# Designing a nanobody against isoprenyl transferase

The target is isoprenyl transferase: MLKVPRHIAVIMDGNGRWAKKRLLPRVVGHREGVKRLKEIVRACGELGISYLTLFTFSSENWDRPKEEVSELMKMLERGLRDEIEELDENNVRFEAIGRLDELPDEVQEGLNSMREKLKKNTGLILVLALNYGGRQEIVDMAVKAARLVQRGETSIESINDSTFSSFQYLPDLPEPDLLIRTGNEKRISNFLLWQLAYTELYFTDKLWPEFTRGELEKAIADYSKRERRFGRIKD

The starting nanobody, numbered sequentially along its chain: QVQLQESGGGLVQAGGSLRLSCAASGSTLSRYLVTWYRQAPGKQREWVATMTANGIINYASSVEGRFTLSRDNAKNTVYLQMNSLKPEDTAVYYCNLIRGDDAYWGQGTQVTVSS

Predicted complex (target, then binder):
Amino acid sequence: MLKVPRHIAVIMDGNGRWAKKRLLPRVVGHREGVKRLKEIVRACGELGISYLTLFTFSSENWDRPKEEVSELMKMLERGLRDEIEELDENNVRFEAIGRLDELPDEVQEGLNSMREKLKKNTGLILVLALNYGGRQEIVDMAVKAARLVQRGETSIESINDSTFSSFQYLPDLPEPDLLIRTGNEKRISNFLLWQLAYTELYFTDKLWPEFTRGELEKAIADYSKRERRFGRIKD
Amino acid sequence: QVQLQESGGGLVQAGGSLRLSCAASGSTLSRYLVTWYRQAPGKQREWVATMTANGIINYASSVEGRFTLSRDNAKNTVYLQMNSLKPEDTAVYYCNLIRGDDAYWGQGTQVTVSS
Repeated sequence: MLKVPRHIAVIMDGNGRWAKKRLLPRVVGHREGVKRLKEIVRACGELGISYLTLFTFSSENWDRPKEEVSELMKMLERGLRDEIEELDENNVRFEAIGRLDELPDEVQEGLNSMREKLKKNTGLILVLALNYGGRQEIVDMAVKAARLVQRGETSIESINDSTFSSFQYLPDLPEPDLLIRTGNEKRISNFLLWQLAYTELYFTDKLWPEFTRGELEKAIADYSKRERRFGRIKD
Repeated sequence: QVQLQESGGGLVQAGGSLRLSCAASGSTLSRYLVTWYRQAPGKQREWVATMTANGIINYASSVEGRFTLSRDNAKNTVYLQMNSLKPEDTAVYYCNLIRGDDAYWGQGTQVTVSS
């Protein structure tokens, strides 16, 4: 029996390269990526994982061509609308993190609707990181703490690494146990900078559309063999 | 609507003990950063102890070793056990809840430590 991580975080890379290698339009790679995402969400629920956090749209992605950004937002809006029923049937809860108020109104409405409709479920919690940057989250945490101190609602003396963690976008979310990045890049790319401090990192050369349930199970098996460190000195 | 009710204050001799309670209604207390503050007459509000939602506790150096913070999730209540009380501990004690940009305060409970 595999020891499963409670919380998996994923950087889904390689959709464009997958399509390019096959001489297909970029949109086909994105559609294949969505199909894979749906399969991995289902697999995580069946494997008993409690939290799955997906790096879905970084704050740096606004710099892409306007037409591409618009298409990604349309795909997101459509997915939020169309996938509620299936997620509900699979007992999935939903959350989002990031500067969500900067997203198009239709996307914000879709996020709120999905969160509300799925809130009574007790299975896997799916977390989408949208308009998300790790540096941005840390700054937003600092601003929240500073405003509370300024208003006399908290004190400088009460702030430390454990209490500061309470100002995250989603304070109830436990830190990830395992980070998976597909697409043959070995870096964090501004994802969950605060939360990854003790997370096991798994990098694979598979492109996201190639990251099957079997590949997920390989990553979990690798995680299960590791000896975890929590910042302690160990021989 | 979140509401807090502090209780357990009173008059006690130096060296004695008191247990303060902070009961929450309108929301689940374990979702919040819970802090006790105290304010003596003519002085600024002083941080005493904080418990995070995950149960990590921090104390001010002035009370560490004498005060113990705990939580009863079934009663939706946080407790501050105050032992080895000193006249300097005399103050109104306030419970504070923080989540995100929201902050909630109780009305306070008076603790008086006589010499």

All structures and outcomes described here are computed predictions of the binding interface, not measurements.

## Position 101 in CDR3

What happens when p.Asp101Glu lengthens an acidic side chain in the nanobody's CDR3?

The modelled interface improves greatly, and this variant becomes the template, the design on which further mutations are made. Asp101 offers only a backbone hydrogen bond to target Arg151. Glu101 keeps that bond, rests against target Lys144 and forms salt bridges with target Arg147 and Arg151. The extra methylene appears to bring the carboxylate within reach of this basic helix.

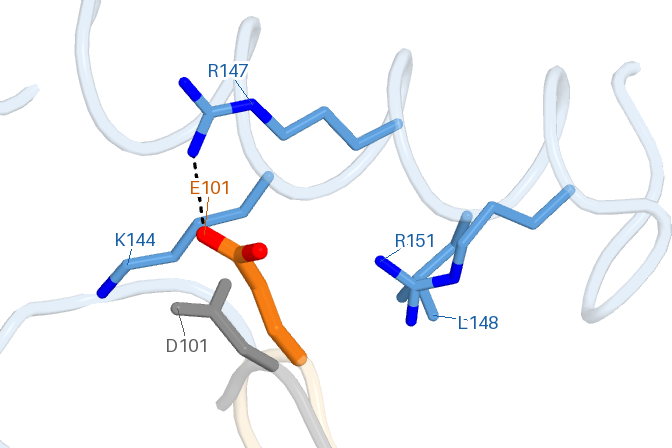
Close-up of p.Asp101Glu, with the old side chain in gray, the new one in orange and target Lys144, Arg147, Leu148 and Arg151 in blue. Here and below, any dashes link polar atoms that lie close in one sampled model; the discussion ignores those that don't recur across predictions.

How does p.Glu101Gln, which swaps that acid for an amide, fare?

It is disfavored by the calculation. Gln101 still lies against target Lys144 and hydrogen-bonds to its backbone and to target Arg151, but the salt bridges disappear, as does the contact between nanobody Ile98 and target Phe167. Since glutamine and glutamate are nearly the same size, the comparison suggests that charge matters as well as reach.

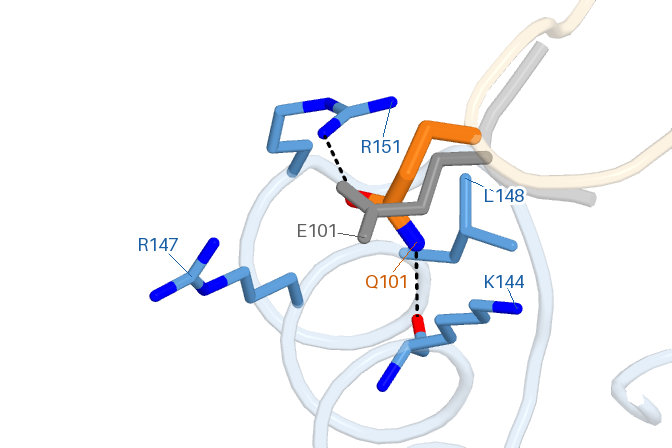
The mutation p.Glu101Gln beside target Lys144, Arg147, Leu148 and Arg151.

## CDR2 and the length of CDR3

What does p.Ile56Tyr do by placing an aromatic ring in CDR2?

The modelled interface deteriorates sharply. In the template, Ile56 sits against target Ser162, whereas the tyrosine variant cannot be placed reliably on the target. The ring may be too large for this spot, though there are no dependable new contacts to confirm that.

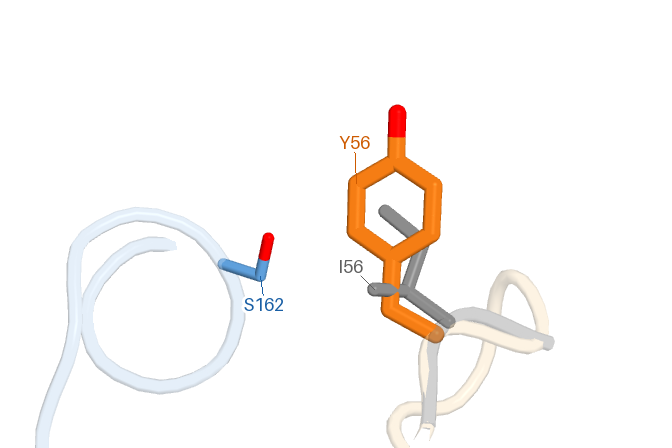
The mutation p.Ile56Tyr with target Ser162.

What follows when p.Ile98Thr makes a CDR3 side chain smaller and more polar?

The calculation strongly disfavors this step. Ile98 nestles against target Leu148, Thr154 and Phe167, a largely hydrophobic patch. With threonine, the prediction settles on no trustworthy arrangement of the complex, plausibly because a shorter side chain bearing a hydroxyl covers that patch poorly.

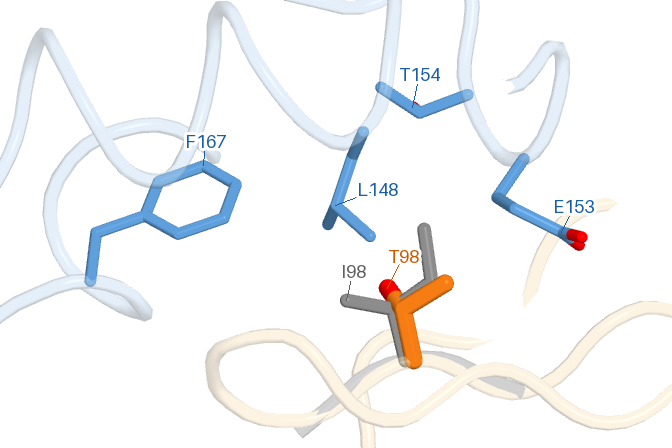
The mutation p.Ile98Thr among target Leu148, Glu153, Thr154 and Phe167.

How does the design respond to p.Ala103His, further along CDR3?

The result is a large deterioration of the modelled interface. The methyl group of Ala103 lies against target Glu153, but with histidine the binding geometry becomes uncertain. One possible reason is that the site has too little room for a ring.

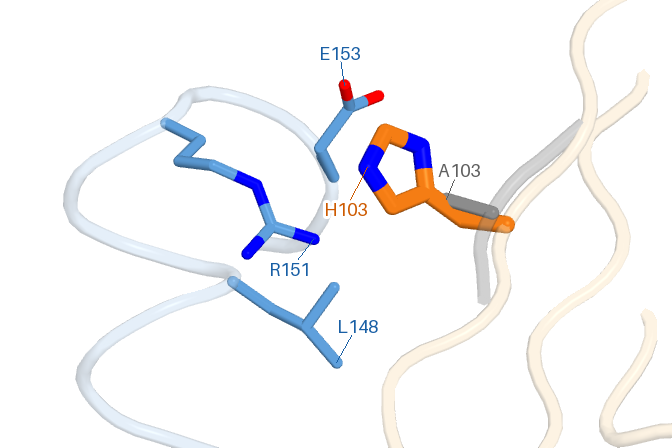
The p.Ala103His variant laid onto the template's pose, with target Leu148, Arg151 and Glu153.

What comes of giving the middle of CDR3 a small polar side chain through p.Gly100Ser?

The calculation is essentially indifferent, so the template keeps glycine. Gly100 only grazes target Leu148, Ser166 and Phe167. Ser100 does the same and also brushes target Lys144, without forming a firm interaction.

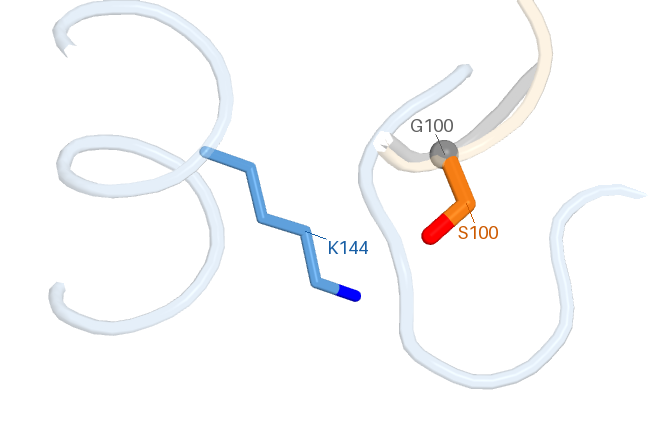
The mutation p.Gly100Ser with target Lys144.

What is the effect of p.Ala103Glu, which adds a negative charge to CDR3?

This step is heavily disfavored by the calculation. Where alanine fits against target Glu153, glutamate leaves the complex without a convincing model. Repulsion between the acids could contribute, but bulk would account for the histidine result as well.

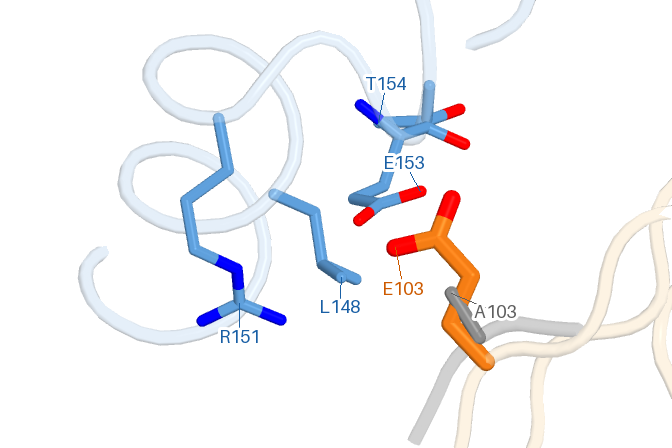
The p.Ala103Glu variant superimposed on the template's pose, with target Leu148, Arg151, Glu153 and Thr154.

How does p.Glu101Trp, trading a CDR3 acid for a broad ring, turn out?

The modelled interface deteriorates markedly. Trp101 leans on target Lys144 and Arg147, but gives up glutamate's salt bridges to target Arg147 and Arg151 and the backbone hydrogen bond to the latter. As with glutamine, neutral contacts seem unable to replace charge pairing here.

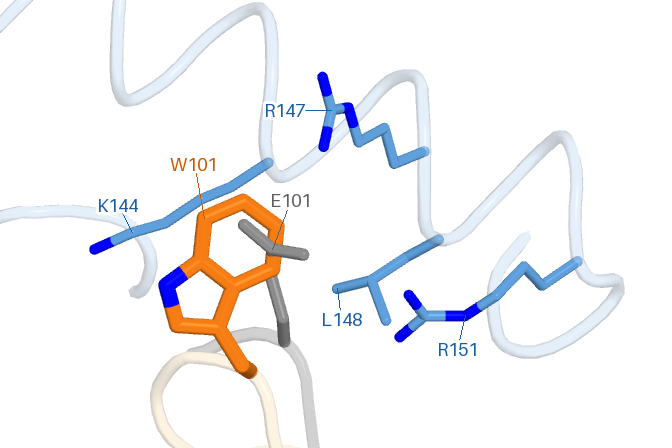
The mutation p.Glu101Trp beside target Lys144, Arg147, Leu148 and Arg151.

What happens when p.Gly100Lys introduces a long, basic side chain into CDR3?

The calculation disfavors it by a wide margin. Glycine's faint contacts with target Leu148, Ser166 and Phe167 give way to a complex whose arrangement is in doubt. Serine is tolerated, so glycine itself is not essential. Lysine's positive charge may be unwelcome near target Lys144.

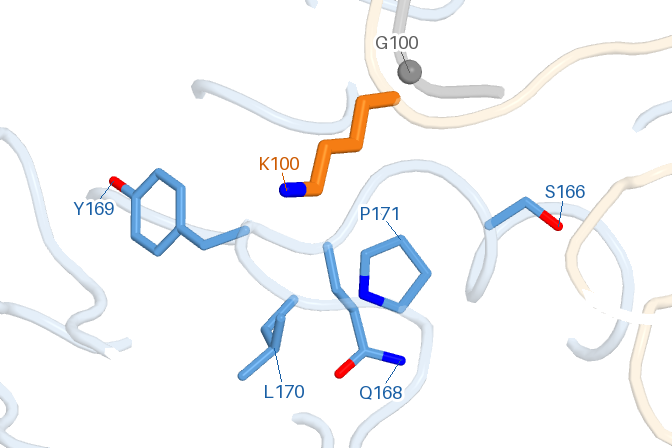
The mutation p.Gly100Lys with target Ser166, Gln168, Tyr169, Leu170 and Pro171.

And what of p.Ala103Lys, which puts the same basic residue elsewhere in the loop?

Again the modelled interface deteriorates severely. Lysine might in principle pair with target Glu153, which alanine touches, yet no reliable binding mode emerges. Histidine, glutamate and lysine all fare badly despite their different charges, which points to size as the likely constraint.

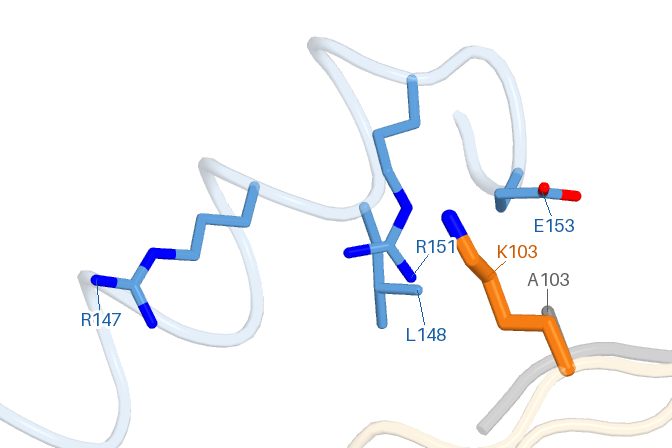
The p.Ala103Lys variant overlaid on the template's pose, with target Arg147, Leu148, Arg151 and Glu153.

What does a long, neutral amide do in CDR3, as introduced by p.Gly100Gln?

It is favored by the calculation, and Gln100 joins Glu101 in the template. Whereas glycine merely skims the surface, glutamine hydrogen-bonds to target Lys144 and to the backbone of target Gln168. It seems to supply the reach that serine lacks without the positive charge that lysine brings.

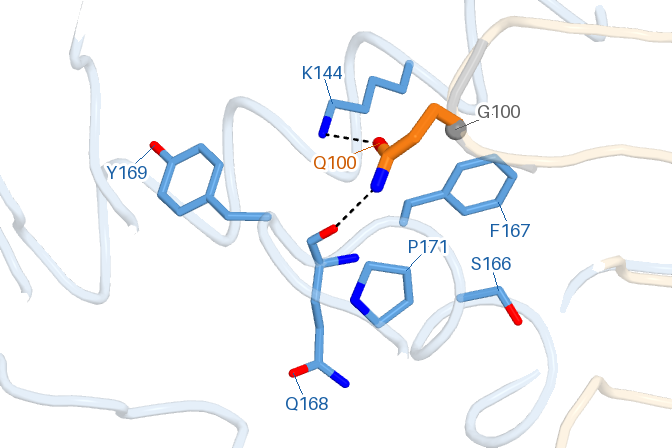
The mutation p.Gly100Gln among target Lys144, Ser166, Phe167, Gln168, Tyr169 and Pro171.

## CDR1 and CDR2

How does p.Leu29Ile, an exchange of hydrophobic isomers in CDR1, affect the design?

The modelled interface comes out about the same, and leucine stays. Neither side chain makes lasting contact with the target. Elsewhere, nanobody Thr50 loses its packing against target Thr163, at no evident overall cost.

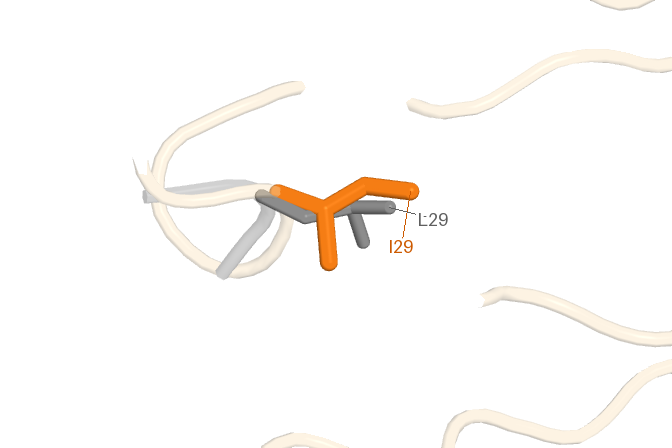
The mutation p.Leu29Ile, with no target residue near enough to be drawn.

What results when p.Asn54Lys adds a positive charge to CDR2?

The modelled interface improves, and Lys54 is carried into the template. Asn54 has no consistent contact with the target, while lysine lightly brushes target Pro171, Leu173 and Pro174. These glancing contacts do not explain the gain. Longer-range attraction to target Asp172 is conceivable, but Lys54 shows no salt bridge.

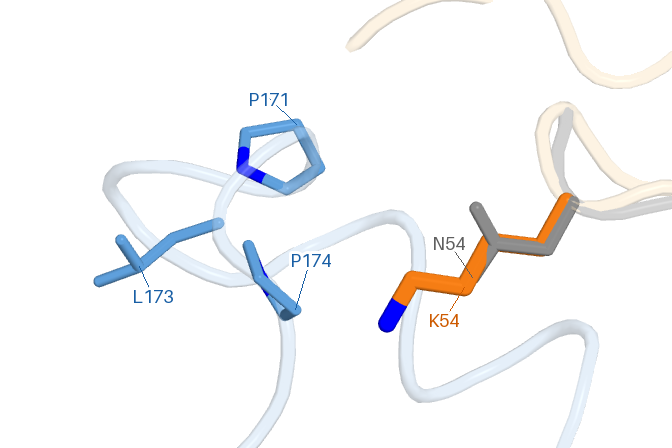
The mutation p.Asn54Lys with target Pro171, Leu173 and Pro174.

What does p.Ile57Leu do by moving a side-chain branch in CDR2?

The calculation shows no real preference, so the template retains isoleucine. Neither residue engages the target steadily, which is consistent with a conservative swap making little difference.

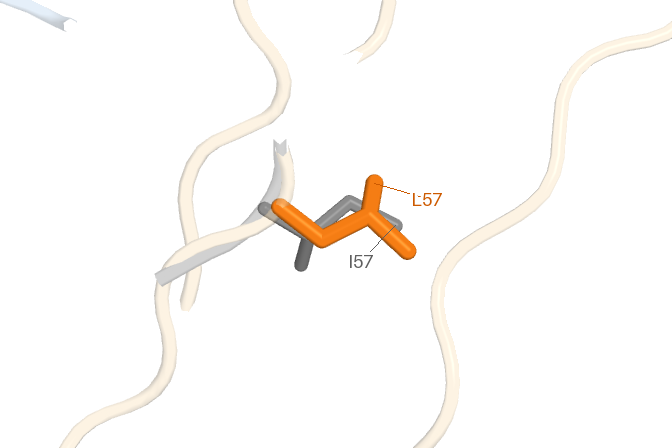
The mutation p.Ile57Leu, with no target residue within drawing distance.

How does trimming the neighbouring CDR2 residue, with p.Ile56Val, play out?

The modelled interface is practically unchanged, and Ile56 remains. Valine rests on target Ser162 just as isoleucine does. Together with the tyrosine result, this suggests that a compact, branched side chain suffices and that a much larger one is hard to accommodate.

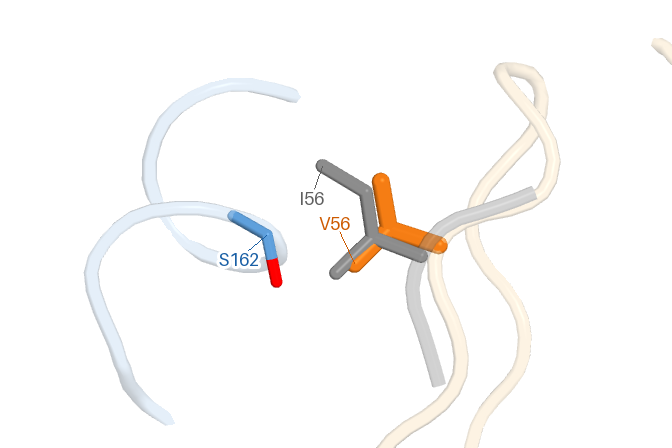
The mutation p.Ile56Val with target Ser162.

## Position 98 in CDR3

What happens when p.Ile98Gln replaces a branched hydrocarbon with a flexible amide?

The step is disfavored by the calculation. Gln98 preserves isoleucine's packing with target Leu148 and Phe167 but loses that with target Thr154. Nanobody Gln100 gains a contact with target Phe167, which does not make up the difference. The setback is smaller than with threonine, but both results suggest that this patch prefers a nonpolar partner.

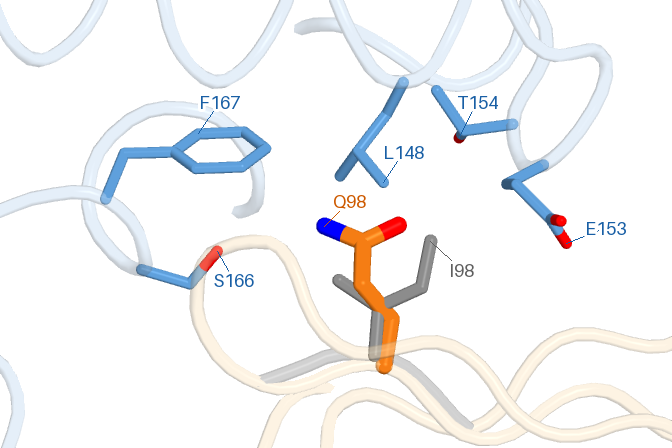
The mutation p.Ile98Gln among target Leu148, Glu153, Thr154, Ser166 and Phe167.

## The whole interface

Which design does the calculation favor overall?

It carries p.Asn54Lys, p.Gly100Gln and p.Asp101Glu: QVQLQESGGGLVQAGGSLRLSCAASGSTLSRYLVTWYRQAPGKQREWVATMTAKGIINYASSVEGRFTLSRDNAKNTVYLQMNSLKPEDTAVYYCNLIRQEDAYWGQGTQVTVSS

Its interface is predicted with confidence and is greatly improved over that of the starting nanobody. The model also shows a salt bridge from nanobody Arg31 to target Asp172 and a hydrogen bond from nanobody Arg45 to the backbone of target Gly152. Neither is seen at the start, and neither can be assigned to a particular mutation.

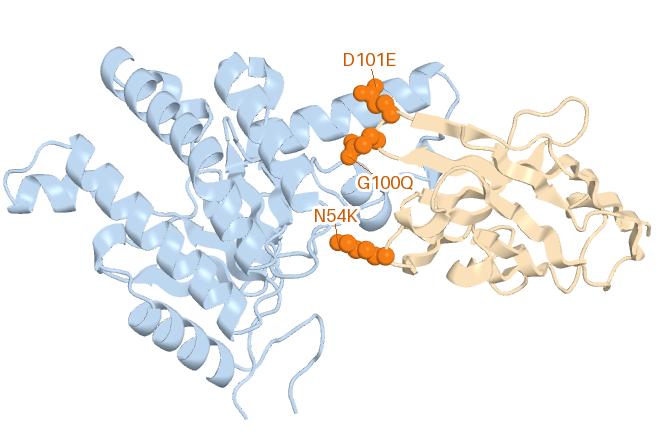
The whole final complex, with the target in pale blue, the nanobody in pale orange and the side chains that differ from the start as orange spheres.

What does this target want from a binder?

The predictions favor a CDR3 matched to several neighbouring surfaces. Glutamate at nanobody position 101 has the length and charge to pair with target Arg147 and Arg151. Glutamine at 100 links target Lys144 and the Gln168 backbone through hydrogen bonds. Isoleucine at 98 covers target Leu148, Thr154 and Phe167, and a small alanine at 103 fits against target Glu153. In CDR2, they favor isoleucine or valine at 56 and, for less clear reasons, lysine at 54.

Other modelled contacts persist from the starting design, although no step tests them. Nanobody Arg99 pairs with target Asp172, while nanobody Tyr37, Trp47, Asn96 and Trp105 line the target stretch from Glu153 to Ser158. Nanobody Leu33, Thr50, Thr52 and Asn58 meet the stretch from target Asn160 to Ser166.

On the nanobody, the predictions argue against shortening or neutralizing the acid at 101, placing polar residues at 98, enlarging 103 whatever the charge, and introducing lysine at 100 or tyrosine at 56. Conservative swaps at 29 and 57, which lack steady target contacts, bring no predicted benefit.